The target is carnitinyl-CoA dehydratase.

Target sequence: MPEFVTSETRGPILIVTMNRPEVYNAVHPPMHMEMDAIWNDFRDNPDLWVAVLTGAGDKAFSAGNDLKHSASGKGGSIPDSGFAGLSKRFDLDKPVIAAVNGFAMGGGFETALACDIIIGADNSTYALPEVKVGFFAATGGVQRLSRFMSRTKANELLFTGRHMDAAEALGHGILNAVVPQADLMEAAMKMAEEIASQSPSSVRATKRVLNEMARAEGLNDSLAYSYEVLGELMKTEDHREGVTAFVEKRKPDWVNR

Starting minibinder sequence: GPNVNARQFSELFNRFFGGDATGKAILFEMTEDDLDALMDKNYDKHPDVFDDLVKALETGDYDLSEEVLDAFAKLFLDIEHDYIELLKERGLR

The two are predicted to dock like this:
Amino acid sequence: MPEFVTSETRGPILIVTMNRPEVYNAVHPPMHMEMDAIWNDFRDNPDLWVAVLTGAGDKAFSAGNDLKHSASGKGGSIPDSGFAGLSKRFDLDKPVIAAVNGFAMGGGFETALACDIIIGADNSTYALPEVKVGFFAATGGVQRLSRFMSRTKANELLFTGRHMDAAEALGHGILNAVVPQADLMEAAMKMAEEIASQSPSSVRATKRVLNEMARAEGLNDSLAYSYEVLGELMKTEDHREGVTAFVEKRKPDWVNR
Amino acid sequence: GPNVNARQFSELFNRFFGGDATGKAILFEMTEDDLDALMDKNYDKHPDVFDDLVKALETGDYDLSEEVLDAFAKLFLDIEHDYIELLKERGLR
Repeated sequence: MPEFVTSETRGPILIVTMNRPEVYNAVHPPMHMEMDAIWNDFRDNPDLWVAVLTGAGDKAFSAGNDLKHSASGKGGSIPDSGFAGLSKRFDLDKPVIAAVNGFAMGGGFETALACDIIIGADNSTYALPEVKVGFFAATGGVQRLSRFMSRTKANELLFTGRHMDAAEALGHGILNAVVPQADLMEAAMKMAEEIASQSPSSVRATKRVLNEMARAEGLNDSLAYSYEVLGELMKTEDHREGVTAFVEKRKPDWVNR
Repeated sequence: GPNVNARQFSELFNRFFGGDATGKAILFEMTEDDLDALMDKNYDKHPDVFDDLVKALETGDYDLSEEVLDAFAKLFLDIEHDYIELLKERGLR
């Protein structure tokens, strides 16, 4: 059976690779479903704590929606979790790092924006060009760009549909880092390892609160939710281990429970 | 050469892929001169696609096979990639 998305593990780190490089990792309905299933399994597997998402090849992270299926009227089915199983996914409390290996267009950029940390190759490029032809970035681009950067700069990108390079995206604060393409996966894995060296239950609690903010009616409600989540966290084995390790002046042994 | 000019290419793209917002937007951005140049650049990599497109235009038979449509989509994506590289050379506007 063809695999349009591949995955591998390295300790608590899941590496997910969009694998249609011959069509610049365009996402068609079977690939949306493979991605959805991979994220469901990642969510539910206690041995996996952080993921890295990248594209196969050296030219594109993702061109976005598949041309043929987008145009046919039979394609375009997107799972309830959204584009690439990610753009509307708020049930995943584990961090996802985007390692953007090349251009990210439309849904491809929206997939990167749905990740928690974004590292770009120095030749990566980004655009949400849909407004140029009477559409808009409906699968998270509008919502996420307007939150990631100053409002007026986000509006310029969203209202013009113009392209930007990795240096500009870094300057806006969209990207966490820009590295040579050859170093991209090393940089992404180093970030994943740093996250995995922290308490996984605390990292999940942090992201859970962040995910709830999409539904919260303001800062006061979000802070109230944070205290509920903190109370739950303080009952975990890892919370007790963190406290004990500090007193004993040793590194904690996290077990994600 | 390709024997398809930029206007003809755009008409064929819109007929088969015009429901795709991202691809349509990229095509709309290109000047006719840029698209013509990028088709010339990609001609040798796509030995049969341009011939199939020319035949469709000459005969008016737009009932293209899935194989031809897959090849046309790939041609366009190669052109898109090269267009993005061209934009980088020009400072990405």

None of these binders has been made or tested, and all structures and binding effects are computed predictions.

## Variant 1: F16N and E80M

The binder's Phe16, in helix 1, only grazes target Ala71, while its Glu80, in helix 5, brushes target Phe103 and Met105. Replacing both is predicted to strengthen binding, and this variant becomes the incumbent, the design to beat.

Asn16 stays peripheral, but Met80 settles against target Ala63, Phe103 and Met105. A flexible hydrophobic side chain probably suits this nonpolar patch better than a carboxylate, though F16N may also contribute.

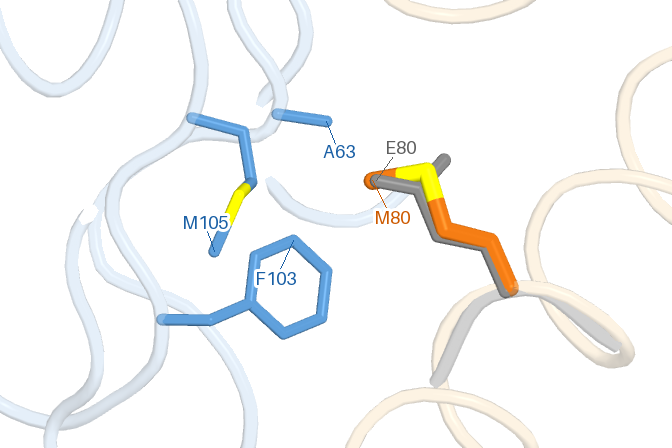
E80M beside target Ala63, Phe103 and Met105, with the old side chain in gray, the new one in orange and target residues in blue. Only one of the repeated predictions is pictured each time, with dashes for its possible hydrogen bonds; the text goes by what most predictions agree on, which may be fewer bonds.

## Variant 2: A21G and L87I

Ala21, in binder helix 2, rests against target Glu130 and Phe135, and Leu87, in helix 5, meets target His163. The replacements are predicted to be tolerated without gain, so the incumbent stays.

Ile87 keeps the histidine contact, while Gly21 only skims the target. Elsewhere, binder Thr22 gains a hydrogen bond to target Glu130 and binder Asp20 loses one to target Ser70. These changes may roughly cancel.

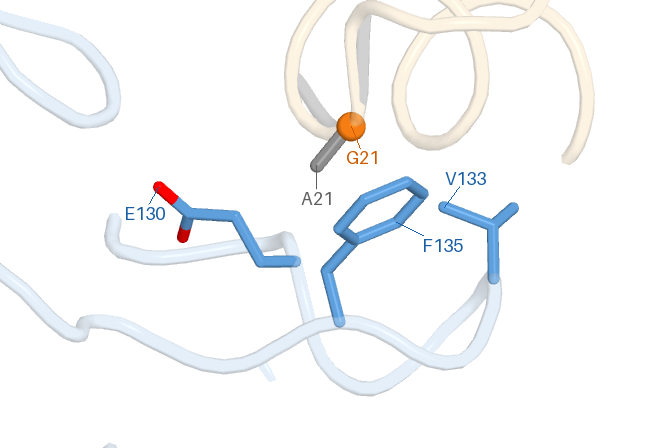
A21G with target Glu130, Val133 and Phe135.

## Variant 3: A25I

Further along helix 2, binder Ala25 sits against target Pro129 and Val133. The predicted effect of isoleucine is strongly negative, and it is not kept.

The variant has no reliably modelled binding position. A likely explanation is that the helix lies too close to the target here to accommodate a larger, branched side chain.

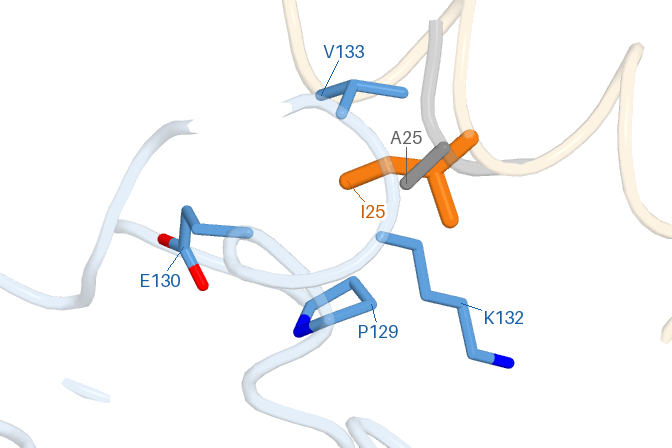
A25I with target Pro129, Glu130, Lys132 and Val133.

## Variant 4: A21F

This replacement puts an aromatic ring where binder Ala21 touches target Glu130 and Phe135. Predicted binding is essentially unchanged, and the incumbent keeps alanine.

Phe21 also reaches target Val133, and binder Thr22 gains a hydrogen bond to target Glu130, but binder Met80 loses touch with target Met105. Position 21 seems to accept a range of sizes without rewarding bulk.

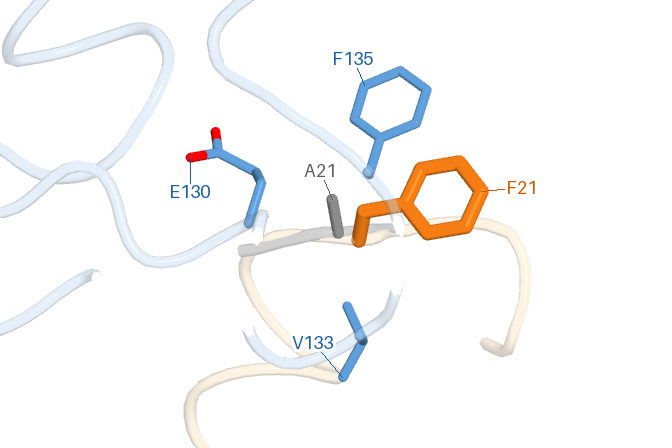
A21F with target Glu130, Val133 and Phe135.

## Variant 5: A73I and K74E

In the incumbent's helix 5, Ala73 contacts target Leu67 and Lys74 lies against target Val23. Together, the replacements are predicted to be severely damaging, and both are dropped.

No dependable model of the complex emerges. Crowding at position 73 or the charge reversal at 74 could be responsible, but their effects cannot be separated.

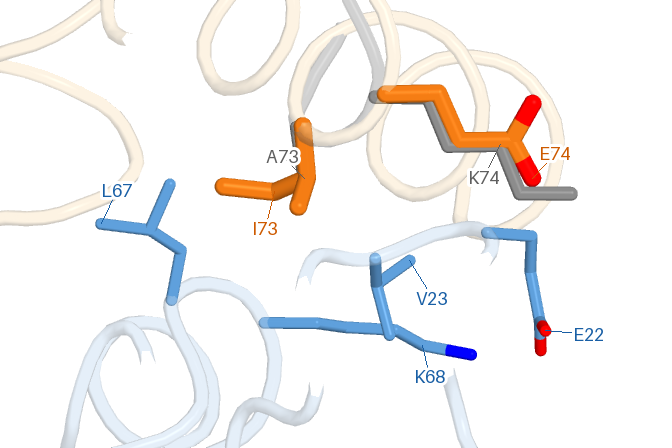
A73I and K74E, overlaid on the incumbent's pose, with target Glu22, Val23, Leu67 and Lys68.

## Variant 6: A73I and L77W

The replacement of Ala73, beside target Leu67, now comes with one at binder Leu77, a turn away, which touches target Val23, Tyr24 and Leu67. This pair is predicted to weaken binding, so the incumbent stands.

Both new residues keep the old partners, with Ile73 adding target Lys68 and Trp77 adding target Ala63. The contacts do not explain the decline, although extra bulk might strain an already close fit.

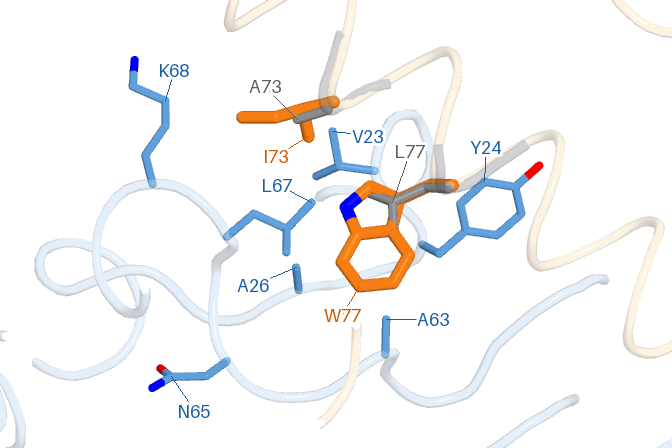
L77W and A73I with target Val23, Tyr24, Ala63, Leu67 and Lys68 among their neighbors.

## Variant 7: A25G and E66D

Two binder side chains shrink: Ala25, which faces target Pro129 and Val133, and Glu66 in helix 5, which forms a salt bridge with target Lys68. The predicted effect is sharply negative, and neither replacement carries forward.

The binder cannot be placed with confidence. Glycine removes a packing methyl group and tends to destabilize helices, while aspartate has less reach than glutamate. Either could matter.

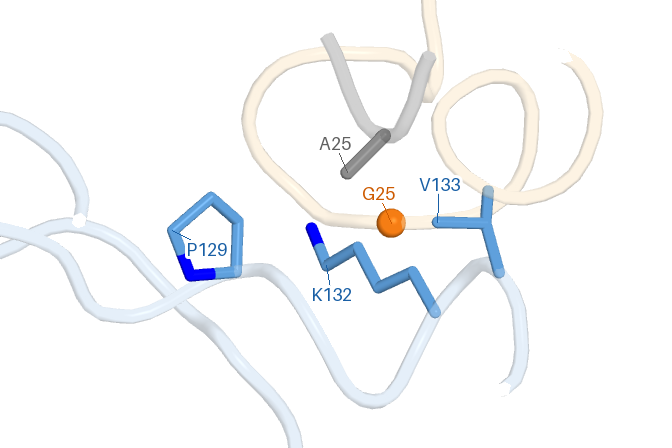
A25G, overlaid on the incumbent's pose, with target Pro129, Lys132 and Val133.

## Variant 8: E66V and L77M

Binder Glu66 pairs with target Lys68, and binder Leu77 nestles among target Val23, Tyr24 and Leu67. Replacing them is predicted to weaken binding greatly, leaving the incumbent in place.

Val66 makes no consistent contact, and Met77 holds Val23 and Tyr24 but loses Leu67. The hydrogen bond from binder Asp20 to target Ser70 also disappears. All these losses fall on one short target helix, suggesting that the grip there matters.

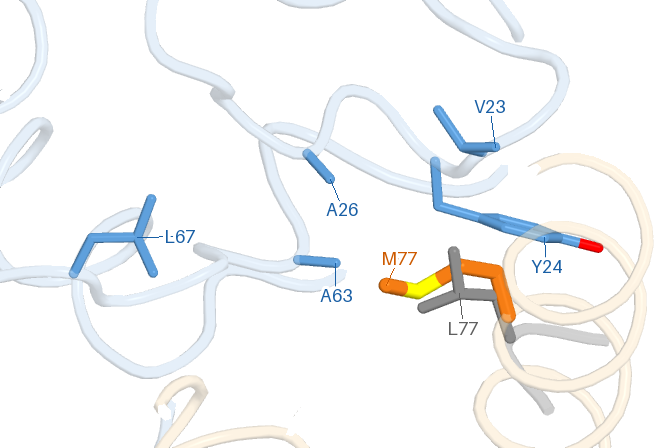
L77M with target Val23, Tyr24, Ala26, Ala63 and Leu67.

## Variant 9: D78F

Asp78, in binder helix 5, forms a hydrogen bond with target Tyr24. Phenylalanine here is predicted to be damaging and is not adopted.

The new ring leans on Tyr24 but cannot supply that bond, and binder Met80 loses its contact with target Met105. Nonpolar packing seems a poor substitute for this polar interaction.

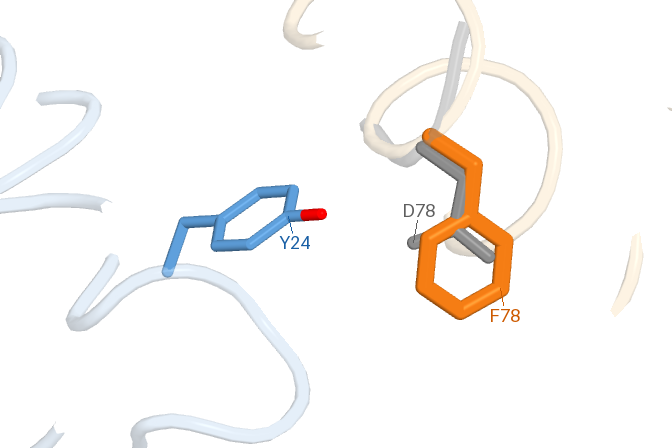
D78F with target Tyr24.

## Variant 10: D20N

Binder Asp20, in the loop before helix 2, touches target Leu67 and Ser70 and hydrogen-bonds to the serine. Asparagine is predicted to be advantageous, and D20N joins F16N and E80M in the incumbent.

Asn20 retains those contacts and adds hydrogen bonds to the backbone of target Asn65 and Asp66. Its amide can donate hydrogen bonds, unlike a carboxylate of nearly the same shape, which probably explains the gain.

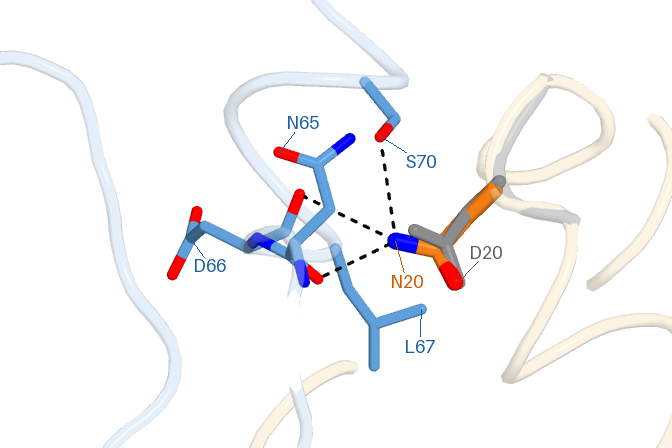
D20N with target Asn65, Asp66, Leu67 and Ser70.

## Variant 11: D78Q and R93V

Binder Asp78 hydrogen-bonds to target Tyr24, while the binder's terminal Arg93 forms a salt bridge with target Glu156 and lies near the like-charged target Arg162. Predicted binding is much weaker with these replacements, and both are discarded.

The binder shifts. Val93 meets target Thr125, but the salt bridge is gone and Gln78 finds no lasting partner. Binder Lys88 and Leu92 lose Thr125, and binder Met80 loses target Met105. Removing two polar anchors may have let helix 5 slip.

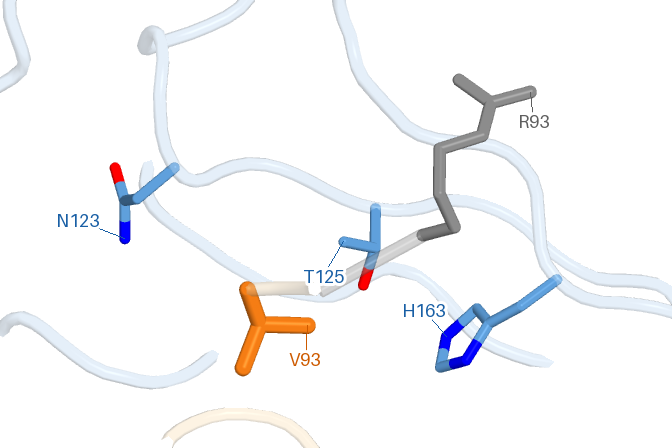
R93V, with the incumbent overlaid on the new pose, beside target Asn123, Thr125 and His163.

## Variant 12: F28K and H81Y

Phe28, in binder helix 2, touches target Val133, and His81, in helix 5, lies against target Tyr24, Lys59 and Phe103. The predicted effect is positive, and both replacements enter the incumbent.

Lys28 trades the valine contact for a hydrogen bond to the backbone of target Lys132. Tyr81 keeps the histidine's partners, while binder Leu92 loses target Thr125. The benefit could come from the new bond, the larger ring at 81, or both.

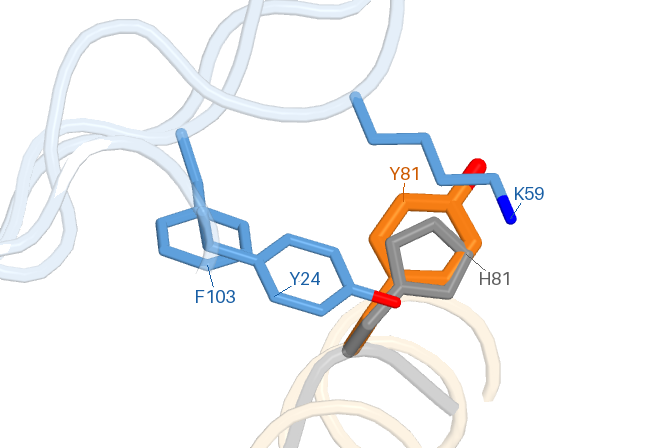
H81Y with target Tyr24, Lys59 and Phe103.

## Variant 13: K24R and A25N

In the incumbent's helix 2, Lys24 contacts target Val133, and Ala25 fits against target Pro129, Lys132 and Val133. The pair of replacements is predicted to be highly damaging and is set aside.

Both new residues keep the same partners, so the local contacts offer no explanation. Binder Asn20, however, loses its bond to the backbone of target Asp66, perhaps because larger side chains nudge the helix and its preceding loop.

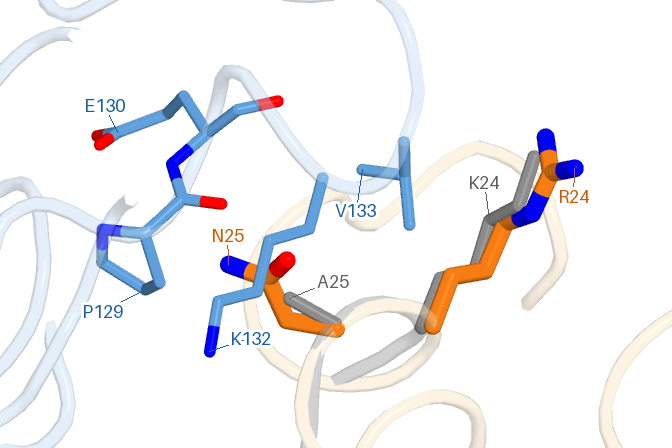
A25N and K24R with target Pro129, Glu130, Lys132 and Val133.

## Variant 14: D70W and Y81Q

On binder helix 5, Asp70 forms a salt bridge with target Lys68, and Tyr81 rests on target Tyr24, Lys59 and Phe103. A large negative effect is predicted, and the incumbent is retained.

The modelled placement is too uncertain to reveal new contacts. Losing the charge at 70, adding bulk there or removing the ring at 81 could each contribute.

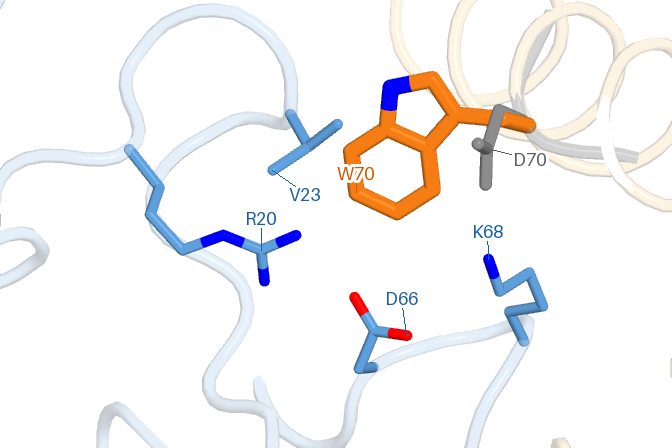
D70W, overlaid on the incumbent's pose, with target Arg20, Val23, Asp66 and Lys68.

## What the target wants

The best design overall is variant 12, carrying F16N, D20N, F28K, E80M and H81Y. It is predicted to bind far better than the starting design, with a confidently modelled interface.

Final sequence: GPNVNARQFSELFNRNFGGNATGKAILKEMTEDDLDALMDKNYDKHPDVFDDLVKALETGDYDLSEEVLDAFAKLFLDIMYDYIELLKERGLR

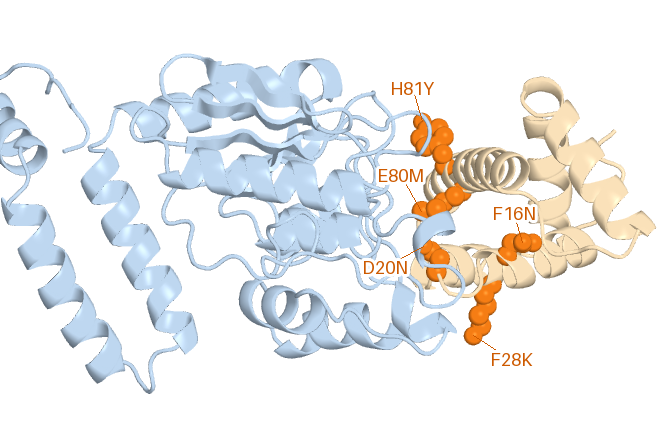
The final complex, with the target in pale blue, the binder in pale orange and side chains that differ from the start as orange spheres.

The predictions favor a hydrophobic binding face. Binder Phe13, Phe17, Ala73, Phe76 and Leu77 surround target Leu67, while Met80, Tyr81 and Ile84 cover the patch around target Phe103 and Met105. A nonpolar residue at 80 and an aromatic one at 81 appear suitable, though neither was varied alone.

Around that face, they favor well-placed polar groups, most clearly asparagine at binder position 20 for the target's backbone. The best design also keeps Glu66 and Asp70 opposite target Lys68, Asp78 at target Tyr24, and Lys28 and Glu29 at target Lys132.

Alanine is the preferred residue among those tried at binder position 25, although only isoleucine was examined alone, whereas position 21 is permissive. The predictions discourage phenylalanine at 78, added bulk at 73 and 77 together, and combinations that remove the acidic anchors. Touching more of the target does not by itself improve predicted binding.